# An antibody Fv against a DUF3992 protein, side chain by side chain

Let's begin with a glutamate, the only charged residue in a site otherwise made of hydrophobic and neutral polar ones. That site spans loops and strands of our target, a DUF3992 domain-containing protein from Bacillales.

Here is the target sequence, possibly one domain of the protein: MANLGCCSSSSSVNDSVCATVSIVDATTLIPIWENTTNFMINGTILVENNGLTNAWDAGIIINGVVAPVITAAPGESHSITVNNLTSIEVQGSGTGTVNTPVKVSFSLNYNF

And here is the antibody Fv we started from: VH: QVQLQESGPGLVKPSQTLSLTCSFSGFSITEDYGADGWIRQPSGKGLEWLAYIFPNDKTNYNPSLKSRLTISKDTSKNQVSLKITSVTAADTAVYFCARDENYGFRYWGQGTLVTVSS VL: DIQMTQSTSSLSASVGDRVTITCRASQRIDKYLAWYQQKPGKAVKLLIYYADKLQSGVPSRFSGSGSGTDYTLTISSLQQEDFATYFCQQHYGLPPTFGQGTKLEIK

Predicted structure:
């Protein structure tokens, strides 16, 4: 079967990954993903805060910057697309007192 | 090669607004994720962080100066600007622009001195 | 805010000396700490990040250590070009804050 319409000298690969973590404080950085390759990677990251009353807010730390770029309160979901993604971490914030289940889903685009 | 260059007025009179601009080369402030911002150093004193701006226009300000600070970007010029309103002699300092990524301020400008004097 | 304290404001040393500069945080910052070198008229230079990781292009005579609240920058054999002011900075949370600096002087 012929591969119709594909004559490009470049290619891309898309990965989809999901991780579930528990936020227990406002300080601990929870590693999710790191680019260990030489490829430039663009990504879309979705954070889902599945916490209930008194749960922590869920912040997404991208590329080791000191502050989260997006923050999801309990029951919220937020997403962001970034170029040249090198790392994803989760950090709690706000006034939580209970462990907070958080799902992080991300799609990675590799360009060769 | 990453380079940051500050541009500022040199001298500002008390009660006026101080405006600073940082020009970035070697990366894009909108497409290369990191936090870009400003740090100042009064003569003989320590470093004081002022503000960040992110590619998605999220901003963070030093709480002690927040009401007087405005950070913005011009994506077409790859520039970040800071305004400080109602300046006093206490705002006399060397002003640095800097980029936060990978657990530190990895890139700094050379700094520009701003003097607040009548 | 997390306050960073460098208890020594200036330090005199000779070329070849081993020099240690200390930094204390007002709360645990769990190795989210960076060290910088500042010389007059020059851009500030990152030396160490994450308490003990050496930035690319920085000489191996520089090293960092510490955990929790107490951190140390060490220069194992001081060189002429190392006379400068050194700052620690917590990268734990907003606002990022700096120590007051330690000026390293000749002799």
């Amino acid at each position: 079967m012929a591969n119709l319409g594909c004559c490009s000298s470049s290619s891309s690969v898309n990965d989809s990954v999901c991780a579930t973590v528990s936020i227990v404080d406002a300080t601990t950085l929870i590693p999710i993903w790191e680019n260990t390759t030489n490829f430039m990677i663009n990504g879309t990251i979705l954070v889902e805060n599945n916490g209930l009353t008194n749960a922590w807010d869920a912040g997404i730390i991208i590329n080791g910057v000191v502050a989260p770029v997006i923050t999801a309160a309990p029951g919220e979901s937020h997403s962001i697309t970034v170029n040249n993604l090198t790392s994803i971490e989760v950090q709690g914030s706000g006034t939580g007192t209970v462990n907070t289940p958080v799902k992080v889903s991300f799609s990675l685009n590799y360009n060769f | 090669q990453v380079q940051l260059q500050e541009s500022g007025p040199g001298l500002v009179k008390p009660s006026q607004t101080l405006s600073l601009t940082c020009s970035f080369s070697g990366f894009s402030i909108t497409e290369d994720y990191g936090a870009d911002g400003w740090i100042r150093q009064p003569s003989g004193k320590g470093l004081e962080w002022l503000a960040y701006i992110f590619p998605n226009d999220k901003t963070n300000y030093n709480p002690s100066l927040k009401s007087r600070l405005t950070i913005s970007k011009d994506t077409s010029k790859n520039q970040v600007s800071l305004k400080i309103t109602s300046v006093t002699a206490a705002d006399t300092a060397v002003y640095f622009c800097a980029r936060d990524e990978n657990y530190g301020f990895r890139y700094w400008g050379q700094g520009t001195l701003v003097t607040v004097s009548s | 805010d997390i306050q960073m304290t460098q208890s020594t404001s200036s330090l005199s040393a000779s070329v070849g000396d081993r020099v240690t500069i200390t930094c204390r945080a007002s709360q645990r910052i769990d190795k989210y700490l960076a060290w910088y070198q500042q010389k007059p008229g020059k851009a500030v230079k990152l030396l160490i990040y994450y308490a003990d990781k050496l930035q690319s292009g920085v000489p191996s005579r520089f090293s960092g250590s510490g955990s929790g609240t107490d951190y140390t920058l060490t220069i194992s054999s001081l060189q002429q070009e190392d006379f400068a002011t050194y700052f620690c900075q917590q990268h734990y949370g907003l606002p990022p804050t700096f120590g007051q600096g330690t000026k390293l002087e000749i002799k």

Every structure and every effect on binding that I describe was computed, and none was measured. Numbering runs sequentially along each chain rather than following an antibody scheme. I'll label the binder's residues heavy or light, and call the best design at each stage the template.

## Heavy CDR-H2 and light CDR-L1

The first design carried heavy Asn60→Tyr, and the prediction was that this would enhance engagement with the target. The asparagine had only grazed target Ala67. Tyrosine packed against Ala67 and Pro68 and hydrogen-bonded to the Pro68 backbone, so its reach and polar tip probably suited this loop, although contacts also shifted elsewhere. This design became the template.

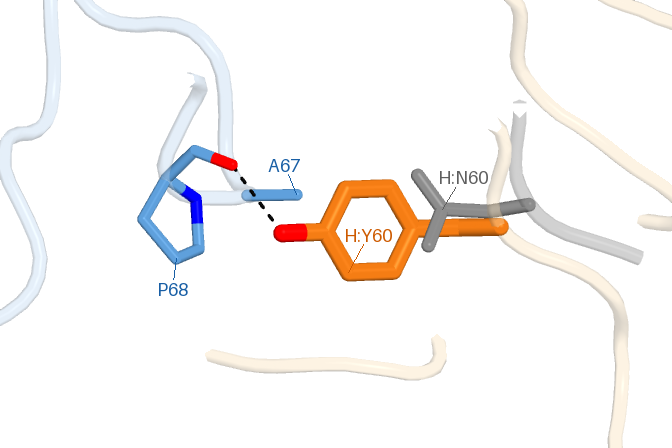
Heavy Asn60→Tyr beside target Ala67 and Pro68, with the old side chain gray, the new one orange and target residues blue. The close-ups each come from a single predicted structure, whose polar contacts are dashed; the text counts only contacts that most of the models share.

Against the target, the heavy Asn56→Phe design was predicted to perform worse than the template. Faint contacts with target Val69, Ile70 and Ile80 gave way to real packing on Ile80. That sounds attractive, but heavy Tyr103 lost its hydrogen bond to target Ser87, and this and other losses may have outweighed the gain. Asparagine stayed.

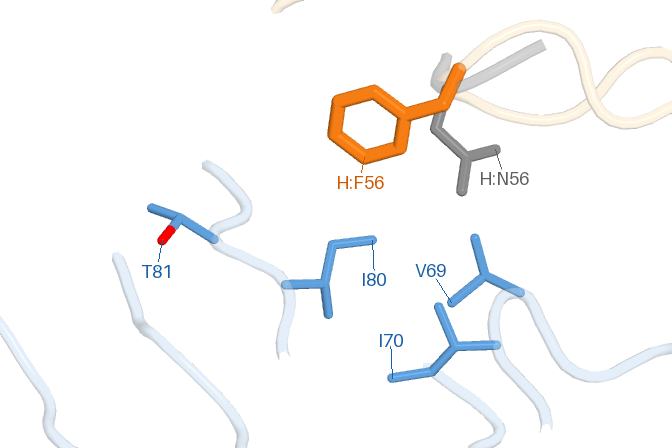
Heavy Asn56→Phe with target Val69, Ile70, Ile80 and Thr81.

The light Tyr32→Trp design's modelled grip was far looser than the template's. Tyrosine had rested against target Leu29 and Glu89, our glutamate, and hydrogen-bonded to the latter. With tryptophan, the binder could not be placed reliably, so I can only suspect the bulkier ring or the missing hydroxyl. The template stood.

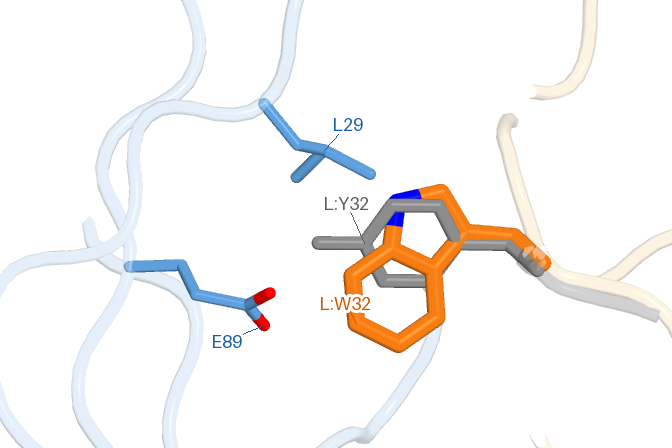
Light Tyr32→Trp, laid onto the template's pose, with target Leu29 and Glu89.

With heavy Phe54→Pro in place, computed binding was weaker than for the template. The phenyl ring had covered target Val65, Ala67 and Val69, whereas proline kept no consistent contact. Uncovering that hydrophobic patch was a likely cost, and proline may also have constrained the binder's loop. The mutation was dropped.

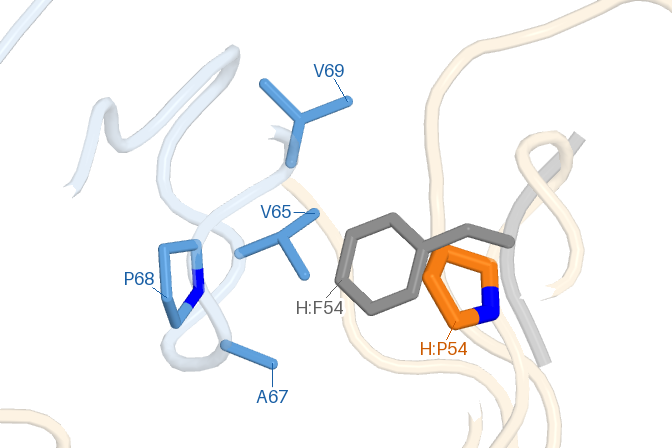
Heavy Phe54→Pro with target Val65, Ala67, Pro68 and Val69.

So, light Tyr32→Arg versus the template: the variant was predicted to bind tighter. Arginine still lay against target Leu29, and it replaced the hydrogen bond to Glu89 with a salt bridge. A long aliphatic stem ending in a positive charge plausibly suited a leucine next to an acid. This became the template, with heavy Tyr60 retained.

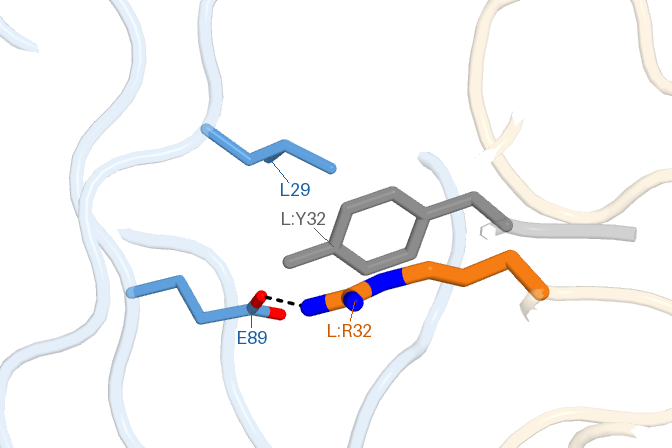
Light Tyr32→Arg with target Leu29 and Glu89.

When the binder took on heavy Phe54→Tyr, its predicted engagement was severely impaired. The ring kept target Val65, Ala67 and Val69, added Pro68, and hydrogen-bonded to the Ala67 backbone, so the local contacts don't explain the result. Farther away, hydrogen bonds to target Asn83 and Thr86 disappeared; perhaps accommodating the hydroxyl shifted the binder. Phenylalanine stayed.

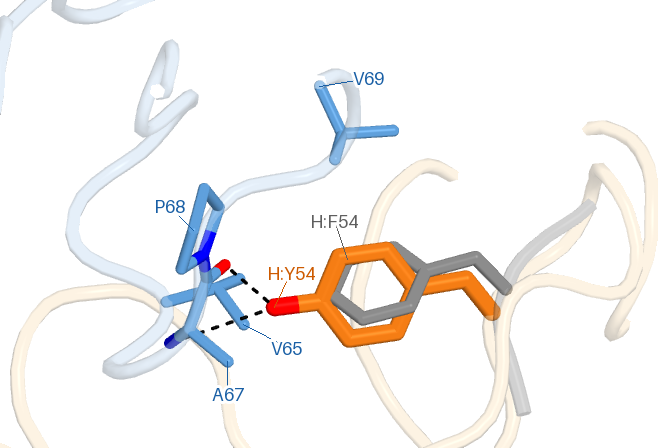
Heavy Phe54→Tyr with target Val65, Ala67, Pro68 and Val69.

## Around the target's Asn63–Pro68 loop and Glu89

Against the target, the heavy Glu101→Gly design performed on par with the template in the calculation. Glutamate and glycine alike only brushed target Asn63 and Val65, which suggests that this CDR-H3 side chain contributed little. The mutation was not carried forward.

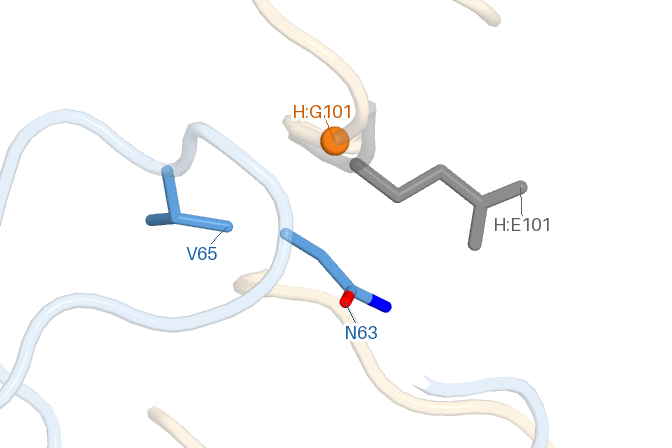
Heavy Glu101→Gly with target Asn63 and Val65.

The light Arg32→Leu design's predicted grip was much looser than before. Arginine had engaged both target Leu29 and Glu89, while the leucine variant gave no trustworthy arrangement of the complex. Leucine has nothing to offer a carboxylate, and taking tyrosine, tryptophan and arginine into account, I'd infer that this position needed a well-placed polar partner for Glu89. Arginine remained.

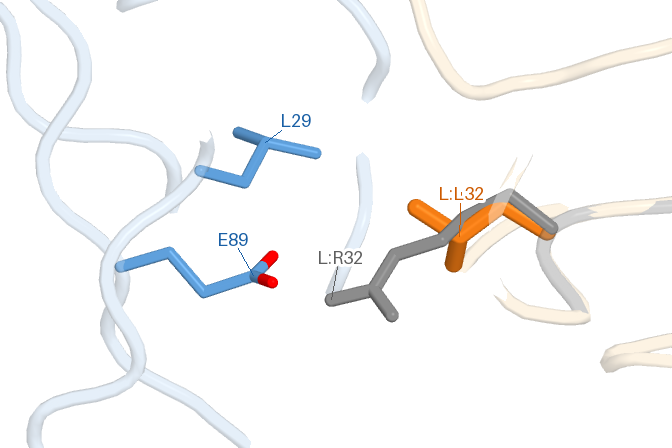
Light Arg32→Leu, laid onto the template's pose, with target Leu29 and Glu89.

With heavy Phe54→Glu and heavy Tyr60→Leu together, modelled binding was far weaker than for the template. Glutamate merely skimmed the patch that phenylalanine had covered. Leucine kept target Ala67 but lost the packing and hydrogen bond at Pro68, whose backbone bonded to heavy Lys58 instead. A charge beside hydrophobic residues and the loss of tyrosine's reach could both have hurt, but this design cannot separate them. Neither was kept.

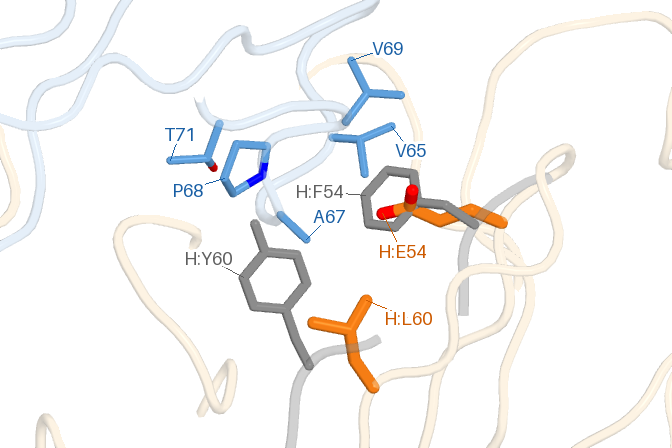
Heavy Phe54→Glu and heavy Tyr60→Leu with target Val65, Ala67, Pro68 and Val69.

## Heavy CDR-H1 and the loops around the target's valines

Now, heavy Asp32→Ser versus the template: the variant was expected to bind more weakly. Aspartate had hydrogen-bonded to target Asn83, and serine settled against Asn84 instead. Neighbouring binder residues gained backbone hydrogen bonds, but apparently these did not repay the loss of the aspartate's bond and of heavy Tyr33's packing on target Asn63. Aspartate stayed.

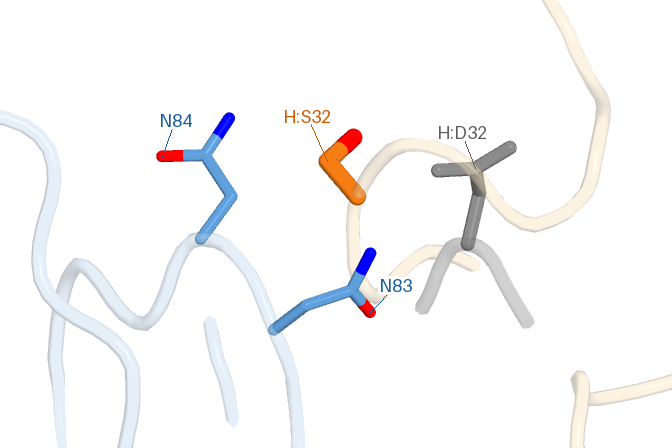
Heavy Asp32→Ser with target Asn83 and Asn84.

When the binder took on light His91→Asn, its computed engagement was essentially preserved. Either side chain at this CDR-L3 position leaned on target Val66, so that contact did not seem to require a ring. Gains and losses in the heavy chain may have roughly cancelled. The template kept histidine.

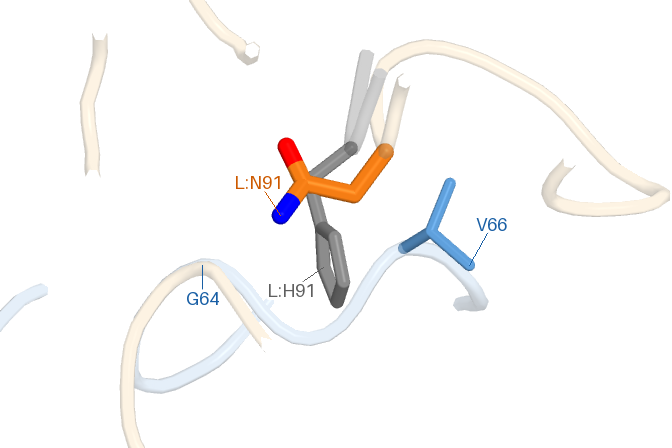
Light His91→Asn with target Gly64 and Val66.

Against the target, the design combining heavy Tyr33→Thr and heavy Asp100→Asn was predicted to fare worse than the template. Tyrosine had spanned target Ile62, Asn63, Val69 and Val82; the much smaller threonine reached only Val82. Aspartate had packed against target Val65, while asparagine made just glancing contact with that loop. Lost packing was a plausible cause, though neither mutation was tested alone. Both were discarded.

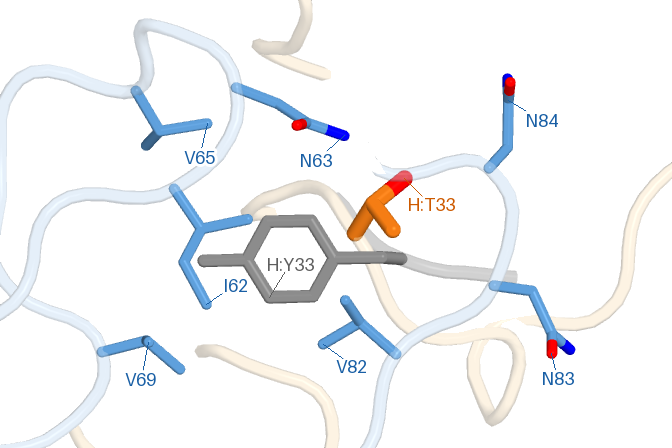
Heavy Tyr33→Thr with target residues including Ile62, Asn63, Val69 and Val82.

The design with heavy Asp32→Glu and heavy Tyr60→Val had a looser predicted grip than the template. Glutamate preserved the charge but lost the hydrogen bond to target Asn83, scarcely reaching Asn84. Valine gave up target Pro68 and hardly met Ala67. Side-chain length may have mattered at either position or both, and the template was unchanged.

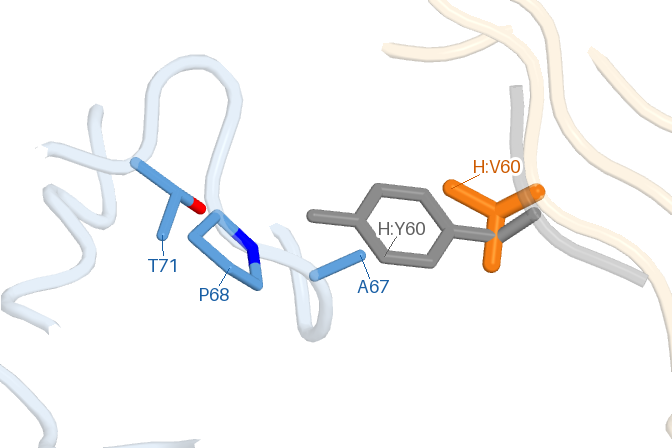
Heavy Tyr60→Val with target Ala67, Pro68 and Thr71.

## Heavy CDR-H3 and light CDR-L3

With heavy Asn102→Tyr in place, computed binding was much weaker than for the template. The backbone pairing with target Asn63 survived, but the hydrogen bond to target Thr86 was exchanged for one to Glu34. My reading is that a compact amide fitted here better than a large ring reaching for another partner. Asparagine stayed.

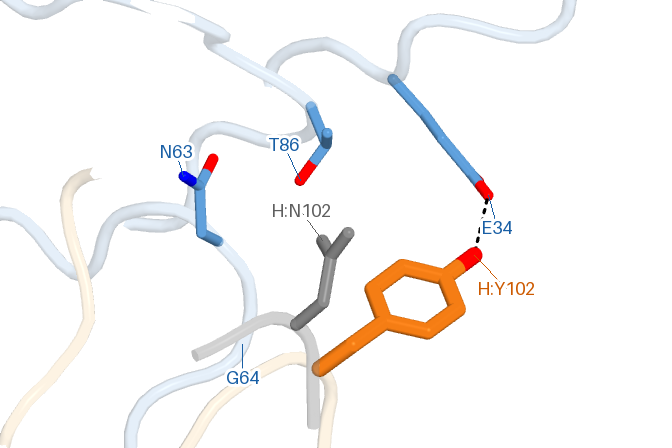
Heavy Asn102→Tyr with target Glu34, Asn63, Gly64 and Thr86.

So, heavy Asp100→Met versus the template: they were predicted to bind about equally. Both side chains sat against target Val65. You might expect methionine to be better company for a valine, but the extra hydrophobicity brought no evident benefit. Elsewhere, heavy Lys58 gained a hydrogen bond to target Thr71 while light Pro96 lost its packing against target Val66. Aspartate was retained.

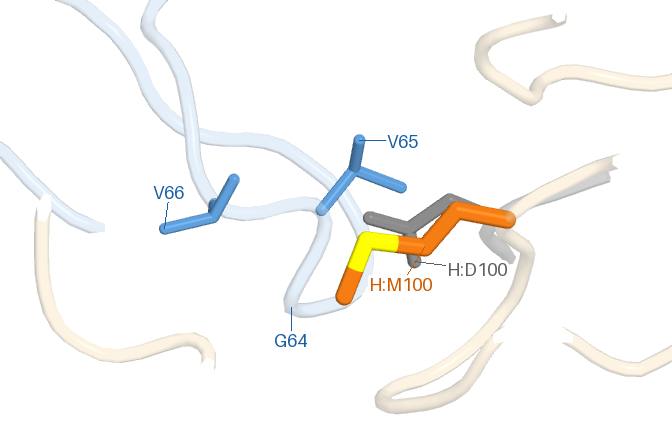
Heavy Asp100→Met with target Gly64, Val65 and Val66.

When the binder took on light His91→Arg and light Tyr92→Leu, its predicted engagement was enhanced. Arginine kept histidine's contact with target Val66 and added a hydrogen bond to the Gly64 backbone. Where tyrosine had packed against target Leu29, leucine met both Thr27 and Leu29, and its backbone bonded to target Gln91. Heavy Lys58 also picked up target Val69 and Thr71. A long donor and a compact hydrophobe may each have helped, but the credit belongs to the pair, and both entered the template.

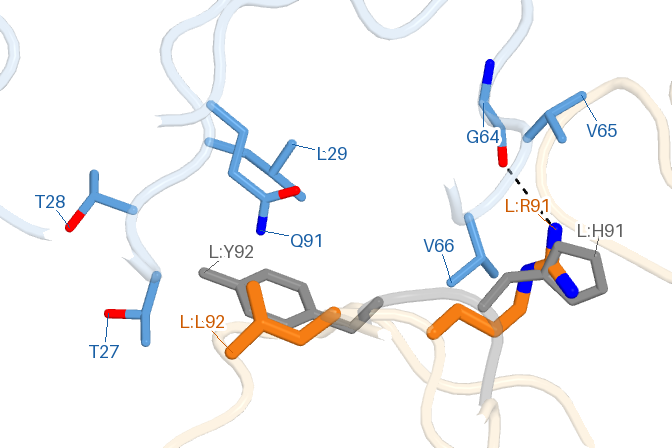
Light His91→Arg and light Tyr92→Leu with target residues including Thr27, Leu29, Gly64, Val66 and Gln91.

## The whole interface

The best design overall combined heavy Asn60→Tyr with light Tyr32→Arg, light His91→Arg and light Tyr92→Leu. Its predicted binding was far better than the starting design's, and its interface was modelled with confidence.

Here is its sequence: VH: QVQLQESGPGLVKPSQTLSLTCSFSGFSITEDYGADGWIRQPSGKGLEWLAYIFPNDKTYYNPSLKSRLTISKDTSKNQVSLKITSVTAADTAVYFCARDENYGFRYWGQGTLVTVSS VL: DIQMTQSTSSLSASVGDRVTITCRASQRIDKRLAWYQQKPGKAVKLLIYYADKLQSGVPSRFSGSGSGTDYTLTISSLQQEDFATYFCQQRLGLPPTFGQGTKLEIK

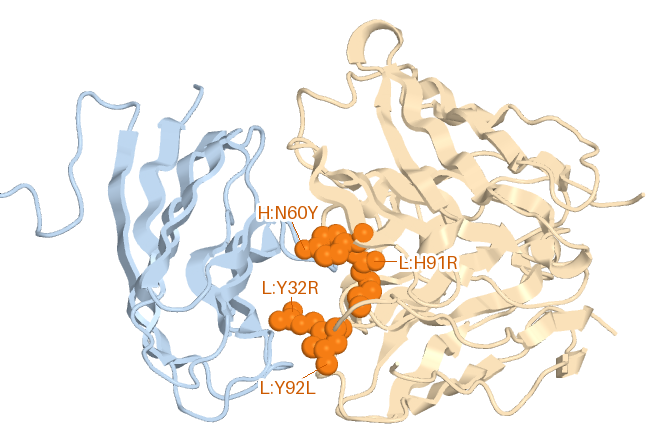
The whole final complex, with the target pale blue, the binder pale orange and side chains that differ from the start as orange spheres.

What, then, did this target want? Along its hydrophobic stretch from Val65 to Val69, the predictions favored aromatic cover: phenylalanine at heavy 54, and tyrosine at heavy 60 to reach the target's Pro68 backbone. Heavy Tyr33 extended that cover to target Ile62 and Val82, though its contribution was never isolated. Opposite target Glu89 they favored a long, positive side chain, light Arg32, and nearby they preferred light Arg91 and light Leu92 as a pair. Short polar residues, heavy Asp32 and heavy Asn102, did best near target Asn83 and Thr86.

The predictions tolerated methionine at heavy 100, glycine at heavy 101 and asparagine in place of light His91. They argued against tryptophan or leucine at light 32, against the large rings tried at heavy 56 and 102, and against replacing heavy Phe54, even with something as close as tyrosine.